# Nanobody variants against a BrnT family toxin

The target was a BrnT family toxin from Burkholderiaceae.

Target sequence: MEIEFDPAKDAGNRRKHGVSLAVAAELNWRAAQVEADDRFDYEEDRFIGYAPLGERVYCVAFTYRGDAVRIISLRKANRREVQRYEQQT

Starting nanobody (numbered sequentially, not by an antibody scheme): QVQLVESGGGLVQPGGSLRLSCAASGFTFYKSFMTWVRQAPGKGPEWIAVIRGEIVVSRTDSTKGRFTISRDNAKNTLYLQMTSLKPEDTALYYCAKLNIRRKTFDYRGPGTQVTVSS

A model of the two together, with the target as the first chain:
């Protein structure tokens, strides 16, 4: 699975969340719980995923670009999100 | 020519398990959004789950935790693993190639019947 991202968005994500978008390549995508992101009428389909990396659950916003998964944002999941993920696992 | 052919349906007791298969041909399988849909008599279609590549991008609440969508891209085959089956799961199950933006089916198969009864 190819992971890509905009370097400018990666810089912003590191500043805001302390996490590089490159970390998305290390997520357990097979265990991801994913929803369509319907908050706006995007030109492209966008998704929000909750996926583990080790003992932590991350929240990743992404879209598809051809064969690649393009990462829009990445952060650690908050407590409520972790509990929701664990209830559905 | 696009083809989708489901198999693996049948009669099963409550609490039982089934694995449905959907053989796909005529399109680029791993790049496509694929879905399982069920339709019970007298009811509208219910989308069960959507997958693209290895990422499950949607699941319905009514079967979450009991049904698992997966795919084998080398065999161009979509699967639905069903467990803890209930009489309410009785339906025609079909696979479809989904247009995610329009929320419509580009192609769908004829379906396989699942009947959950004592």
């Amino acid at each position: 699975m190819e992971i890509e991202f905009d370097p400018a968005k990666d810089a912003g994500n590191r500043r805001k969340h302390g996490v590089s978008l490159a970390v998305a390549a290390e997520l357990n995508w097979r265990a991801a719980q994913v929803e369509a992101d319907d908050r706006f009428d995007y030109e492209e389909d966008r998704f929000i995923g909750y996926a583990p990396l080790g003992e932590r659950v991350y929240c990743v916003a992404f879209t598809y670009r051809g064969d690649a998964v393009r990462i829009i944002s990445l952060r650690k999941a908050n407590r409520r999100e972790v509990q929701r993920y664990e209830q559905q696992t | 020519q696009v083809q989708l052919v489901e198999s693996g349906g049948g009669l099963v007791q409550p609490g039982g398990s089934l694995r449905l298969s959907c053989a796909a041909s005529g399109f680029t399988f791993y790049k496509s959004f694929m879905t399982w849909v069920r339709q019970a008599p007298g009811k509208g279609p219910e989308w069960i789950a959507v997958i693209r590549g290895e990422i499950v991008v949607s699941r319905t609440d009514s079967t979450k935790g009991r049904f698992t969508i997966s795919r084998d891209n080398a065999k161009n085959t979509l699967y639905l693993q069903m467990t803890s089956l209930k009489p309410e799961d009785t339906a025609l199950y079909y696979c479809a190639k989904l247009n995610i933006r329009r929320k419509t089916f580009d192609y769908r198969g004829p379906g396989t019947q699942v009947t959950v009864s004592s």

Every statement about binding rests on a prediction of the interface, with structures and outcomes alike computed rather than measured.

## 1. Positions 52 and 59

Changing arginine 52 to serine and arginine 59 to lysine, both in the binder's CDR2, gave a poorer predicted binder than the starting design. Arg52 had rested against target Tyr64 and hydrogen-bonded to the backbone of target Gly66, whereas Arg59 had only grazed target Ala32. The variant could not be placed reliably on the target. Losing Arg52 was the likelier cause, although the edits were not separated.

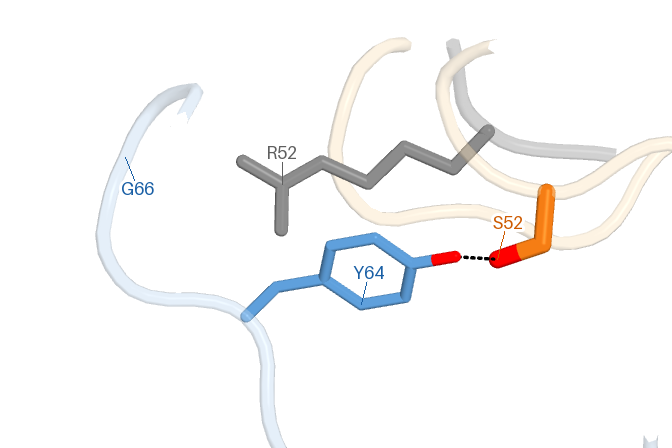
Arginine 52 to serine beside target Tyr64 and Gly66, with the old side chain in gray, the new one in orange and target residues in blue. Each close-up shows one of several predicted models, with close polar atoms joined by dashes; the text follows the consensus of the predictions, so the two can differ.

## 2. Position 52

Predicted affinity decreased when arginine 52 alone was changed to leucine, so the starting design remained the current lead. No dependable binding orientation emerged. Leucine offers a hydrophobic surface, but it lacks arginine's reach and the guanidinium group that can donate a hydrogen bond to the backbone of target Gly66.

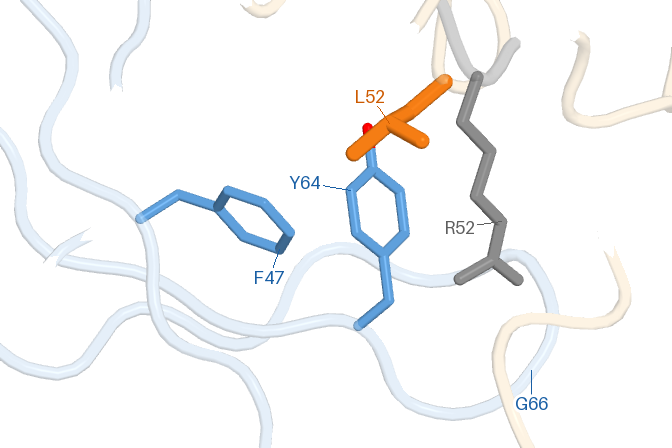
Arginine 52 to leucine, with target Phe47, Tyr64 and Gly66.

## 3. Positions 31 and 53

Lysine 31 to serine in CDR1, together with glycine 53 to leucine in CDR2, produced a better predicted binder, which became the current lead. Ser31 gave up the lysine's salt bridge to target Asp67. Leu53, however, lay against target Met1 and Tyr64, where glycine had made no lasting contact. Target Tyr64 also gained a backbone hydrogen bond with binder Arg52 and contact with binder Val57. The added packing plausibly outweighed the lost charge pair.

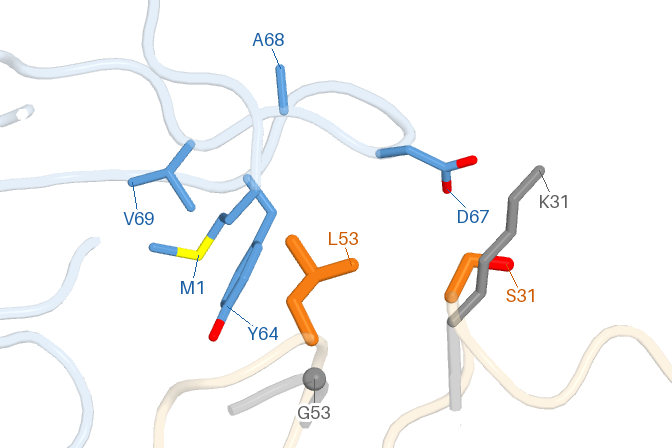
Glycine 53 to leucine and lysine 31 to serine, with target Met1, Tyr64 and Asp67.

## 4. Position 53

The edit of leucine 53 to aspartate was predicted to be very harmful. Asp53 lost contact with target Tyr64 and only brushed Met1. Binder Arg52 also lost its backbone hydrogen bond to Tyr64, and binder Ile55 its contact with target Phe62. A short, charged side chain probably suited this surface poorly, since burying a carboxylate without a partner is costly.

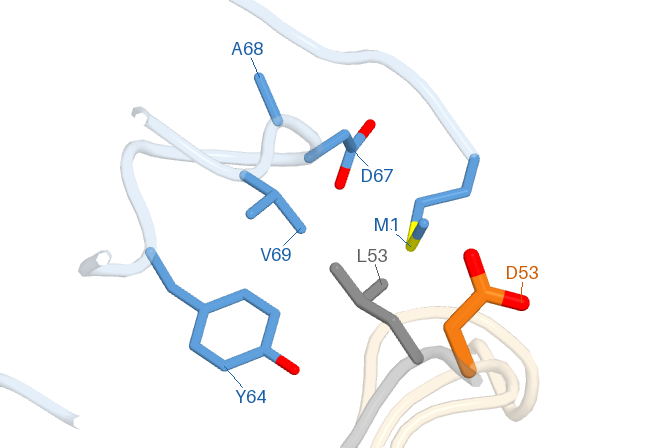
Leucine 53 to aspartate, with target Met1, Tyr64 and Asp67.

## 5. Positions 52 and 103

With arginine 52 changed to phenylalanine and CDR3 lysine 103 to valine, the variant was expected to be a much weaker binder. Its placement was uncertain. In the current lead, Arg52 engaged target Tyr64 and Gly66, while Lys103 leaned on target Phe40. An aromatic ring cannot replace arginine's side-chain hydrogen bonding, but shortening residue 103 may also have contributed.

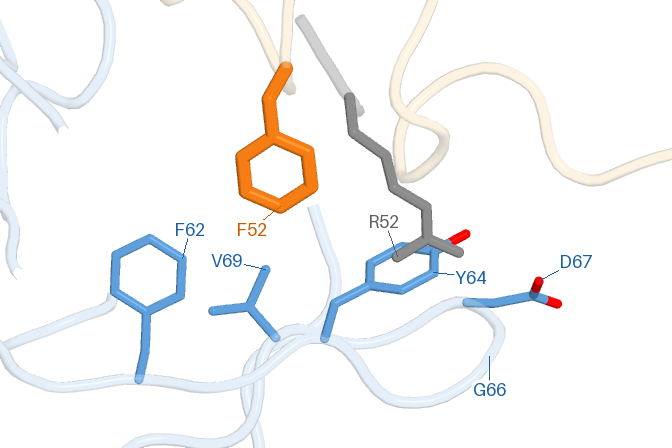
Arginine 52 to phenylalanine, with target Phe62, Tyr64 and Gly66.

## 6. Positions 55 and 57

Isoleucine 55 to valine and valine 57 to isoleucine, both in CDR2, sharply decreased predicted affinity. Ile55 had nestled among target Met1, Trp29, Phe62 and Val69, and Val57 had met the target's strand residues Phe47 and Tyr64. The variant had no well-defined docking position. Although both edits kept hydrophobic, branched side chains, the outcome suggested that this patch was sensitive to their exact size.

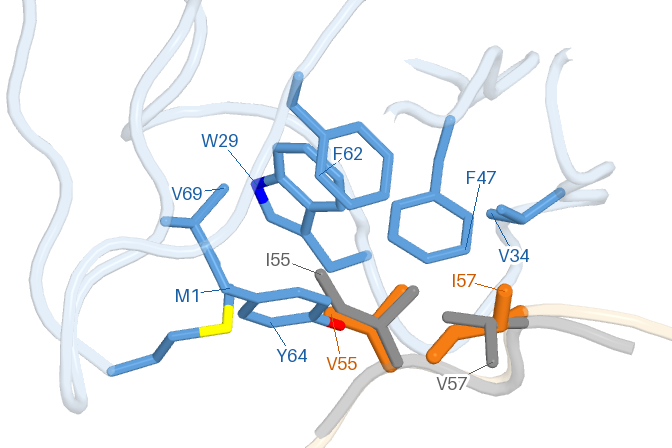
Isoleucine 55 to valine and valine 57 to isoleucine, with target Met1, Trp29, Phe47, Phe62, Tyr64 and Val69.

## 7. Positions 54 and 101

Glutamate 54 to valine in CDR2 and arginine 101 to lysine in CDR3 made a far poorer predicted binder. Val54 touched target Trp29 and Arg30 but could not keep the glutamate's salt bridge to Arg30. Residue 101 made only glancing contacts before and after.

The binder shifted, bringing its Ile55 onto target Val34 and its Val57 onto target Glu35. Target Tyr64 lost its contact with Val57 and its backbone hydrogen bond with binder Arg52. The salt bridge may have helped to position CDR2, though neither edit was isolated.

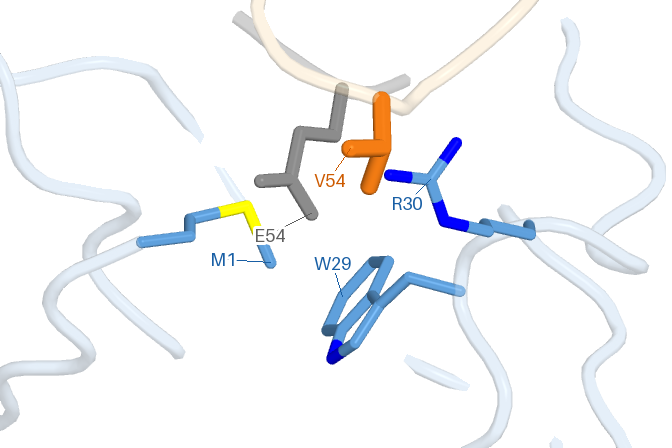
Glutamate 54 to valine, with target Met1, Trp29 and Arg30.

## 8. Position 54

On its own, glutamate 54 to methionine was predicted to be harmful. Met54 lay along target Met1, Trp29 and Arg30, but the salt bridge was gone. Target Tyr64 again lost its backbone hydrogen bond with binder Arg52 and its contact with binder Val57. Extra hydrophobic contact apparently did not compensate for removing the negative charge beside Arg30.

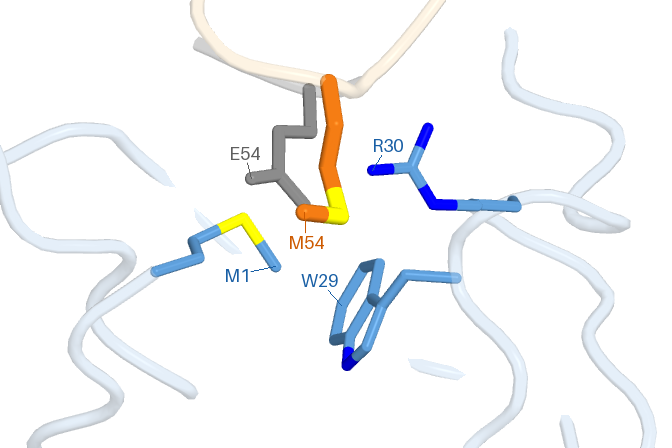
Glutamate 54 to methionine, with target Met1, Trp29 and Arg30.

## 9. Positions 55 and 58

A weaker binder was expected from the CDR2 edits of isoleucine 55 to valine and serine 58 to lysine. Val55 still met target Met1 and Trp29 but no longer reached Phe62 or Val69. Residue 58 had no stable target contact in either form, so incomplete filling of the hydrophobic patch was the simplest explanation.

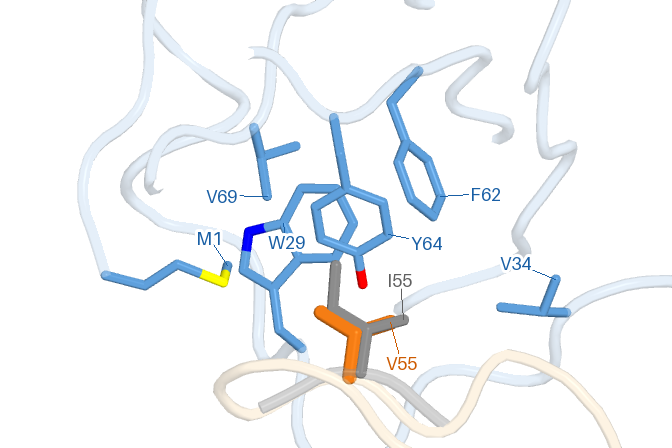
Isoleucine 55 to valine, with target Met1, Trp29, Phe62 and Val69.

## 10. Positions 30 and 103

Tyrosine 30 to phenylalanine in CDR1 and lysine 103 to glutamine in CDR3 greatly decreased predicted affinity. Tyr30 had only skimmed target Met1, while Lys103 had rested on target Phe40. The new complex was too uncertain to interpret. As in variant 5, a large decrease accompanied the loss of Lys103, but in both cases another edit could have been responsible.

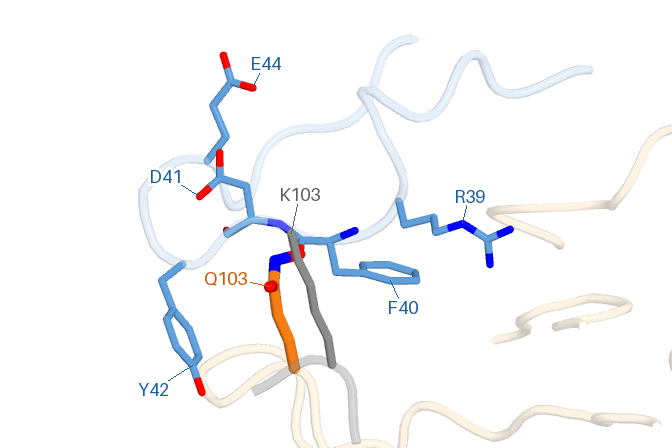
Lysine 103 to glutamine, with target Phe40, Asp41, Tyr42 and Glu44.

## 11. Position 31

Changing serine 31 to asparagine yielded a poorer predicted binder. Asn31 formed a hydrogen bond to Asp67, a target loop residue that serine had scarcely reached, and binder Tyr30 gained one to the same residue. These contacts did not explain the decrease. In general, new hydrogen bonds need not help, because polar groups give up bonds to water to form them.

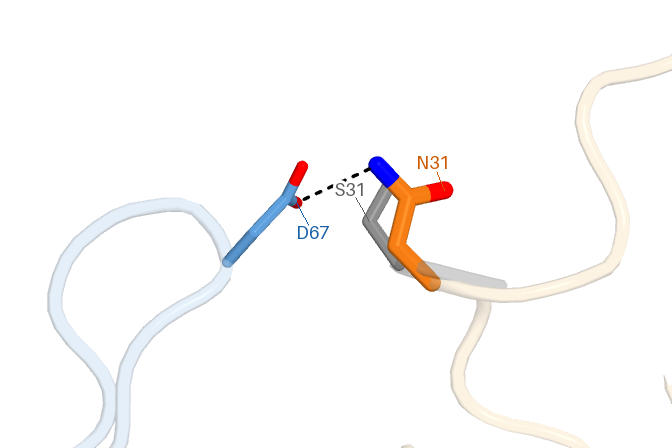
Serine 31 to asparagine, with target Asp67.

## 12. Position 52

Arginine 52 to leucine, now made alongside Ser31 and Leu53, was predicted to be highly harmful. Arg52 had combined packing against target Tyr64 with hydrogen bonds to Tyr64 and Gly66, and without it the binder had no reliable orientation. The additional contacts of the current lead evidently had not made the arginine dispensable.

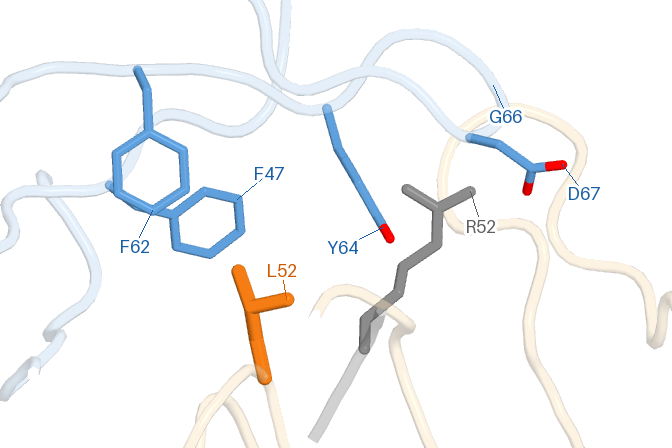
Arginine 52 to leucine, with target Phe47, Phe62, Tyr64 and Gly66.

## 13. Position 29

Phenylalanine 29 to methionine in CDR1 greatly increased predicted affinity, and this variant became the current lead. Neither side chain made sustained contact with the target. Elsewhere, binder Ser31 gained a hydrogen bond to target Asp67, and binder Leu53 reached target Ala68. The effect was presumably indirect: the more flexible methionine may have let CDR1 and neighboring CDR2 settle differently.

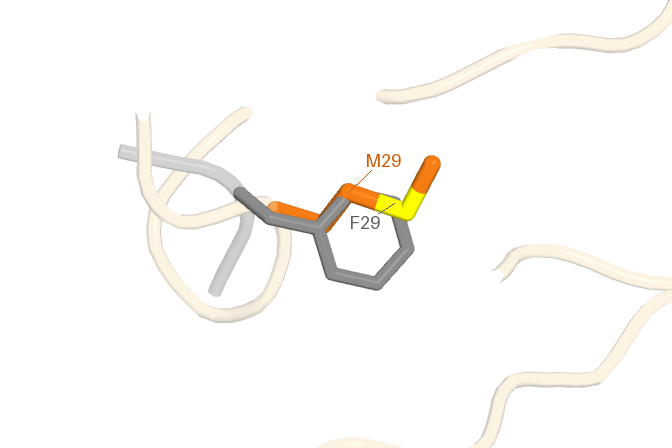
Phenylalanine 29 to methionine, with no target residue near enough to be drawn.

## 14. Positions 98 and 105

The CDR3 edits of leucine 98 to alanine and phenylalanine 105 to leucine were together predicted to be helpful, and both entered the current lead. Ala98 lost a faint contact with target Phe40, and residue 105 had no persistent contact before or after. Binder Arg101 gained a hydrogen bond to the backbone of target Tyr42. Smaller side chains may have eased the loop's fit, but neither edit could be credited alone.

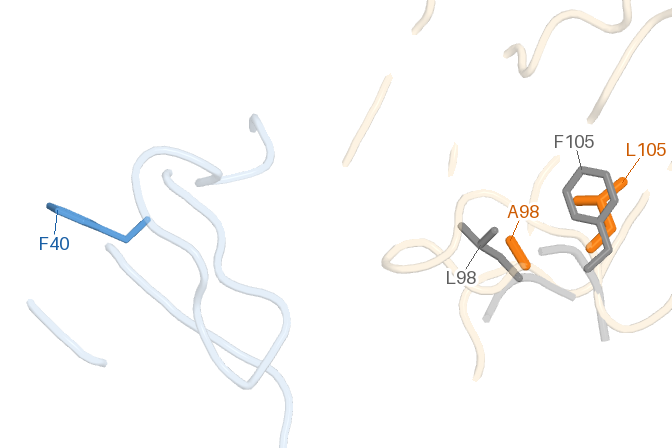
Leucine 98 to alanine and phenylalanine 105 to leucine, with target Phe40.

## 15. Positions 29 and 56

Methionine 29 to alanine in CDR1 and valine 56 to isoleucine in CDR2 left predicted affinity about the same, and neither was kept. Residue 29 still had no stable target contact. Ile56 lightly touched target Ala32 as well as Val34, and binder Lys64 gained a hydrogen bond to Gln88 in a target helix. Unless the edits offset each other, the earlier gain at position 29 probably owed more to removing phenylalanine than to adding methionine.

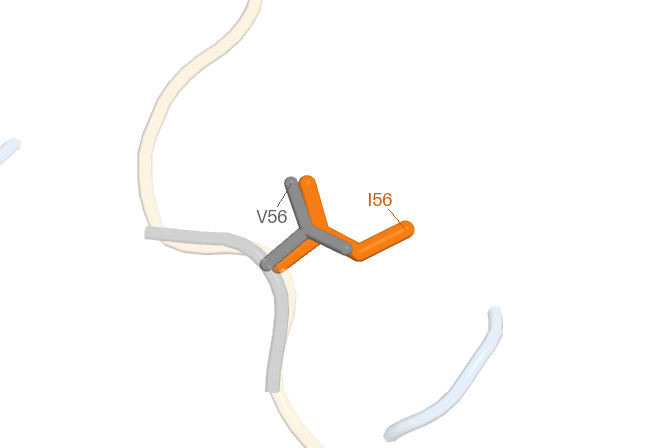
Valine 56 to isoleucine, with no target residue near enough to be drawn.

## 16. Positions 58 and 99

Serine 58 to tyrosine in CDR2 and asparagine 99 to arginine in CDR3 were predicted to be harmless, without displacing the current lead. Neither position engaged the target consistently before or after the edits, which probably explained why added bulk and charge made little difference.

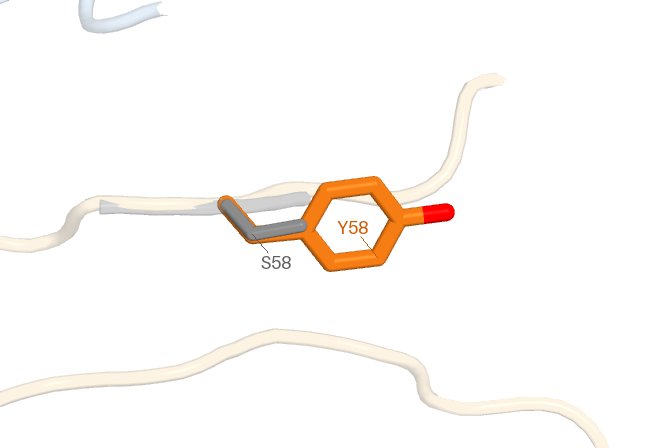
Serine 58 to tyrosine, with no target residue near enough to be drawn.

## 17. Positions 31 and 100

The variant with serine 31 changed to glycine and CDR3 isoleucine 100 to leucine was expected to bind about as strongly as the current lead, which was retained. Gly31 lost the hydrogen bond to target Asp67, while Leu100 preserved the contact with target Phe47. That bond appeared to contribute little, and either aliphatic side chain seemed adequate against the aromatic ring.

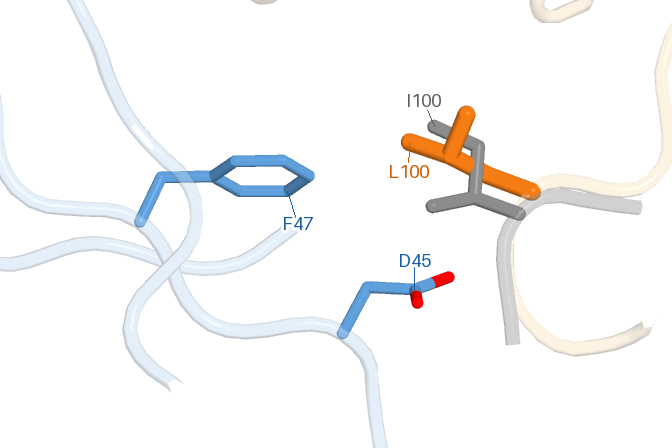
Isoleucine 100 to leucine, with target Asp45 and Phe47.

## 18. Position 101

Predicted affinity was essentially unchanged by arginine 101 to serine, and the edit was not carried forward. Arg101 had hydrogen-bonded to the backbone of target Tyr42 and lain against Glu43, whereas Ser101 only grazed target Asp45. The arginine's contacts with this acidic loop therefore seemed to add little.

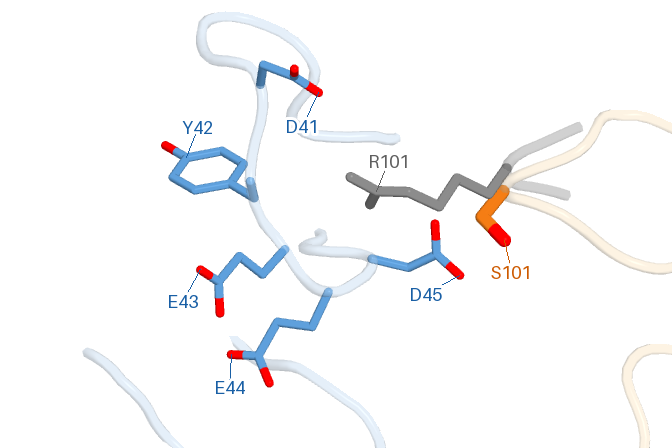
Arginine 101 to serine, with target Tyr42, Glu43 and Asp45.

## The final design and what the predictions favored

Variant 14 was the best overall and a far better predicted binder than the start. It carried phenylalanine 29 to methionine, lysine 31 to serine, glycine 53 to leucine, leucine 98 to alanine and phenylalanine 105 to leucine.

Final sequence: QVQLVESGGGLVQPGGSLRLSCAASGFTMYSSFMTWVRQAPGKGPEWIAVIRLEIVVSRTDSTKGRFTISRDNAKNTLYLQMTSLKPEDTALYYCAKANIRRKTLDYRGPGTQVTVSS

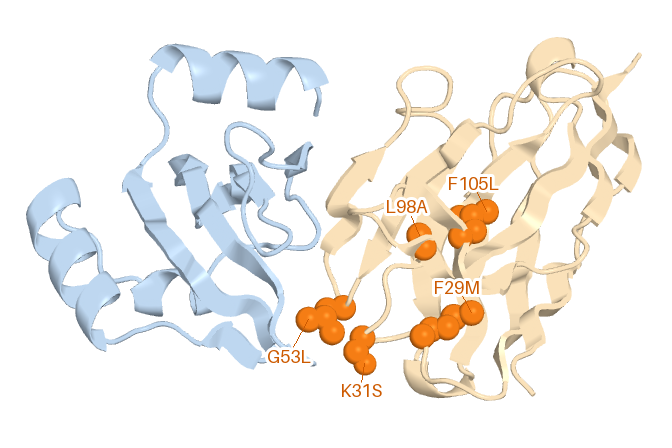
The whole final complex, with the target in pale blue, the binder in pale orange and side chains that differ from the start as orange spheres.

The predictions favored an interface carried by CDR2. It called for arginine at binder position 52 to engage target Tyr64 and the Gly66 backbone, a hydrophobic leucine at 53 against target Met1 and Tyr64, and isoleucine at 55 to reach target Phe62 and Val69. Binder Phe33, Val57 and an aliphatic residue at 100 covered target Phe47. Glutamate was preferred at binder position 54, although its salt bridge to target Arg30 was not evident in the final complex.

Outside this core, the predictions favored a side chain less bulky than phenylalanine at binder position 29, and the smaller pair Ala98 and Leu105. Serine or glycine served at 31, and the edits at 56 and 99, tyrosine at 58 and serine at 101 were tolerated. The predictions argued against replacing Arg52, placing aspartate at 53 or asparagine at 31, making residue 54 hydrophobic and shortening Ile55. Less certainly, they also argued against replacing Lys103.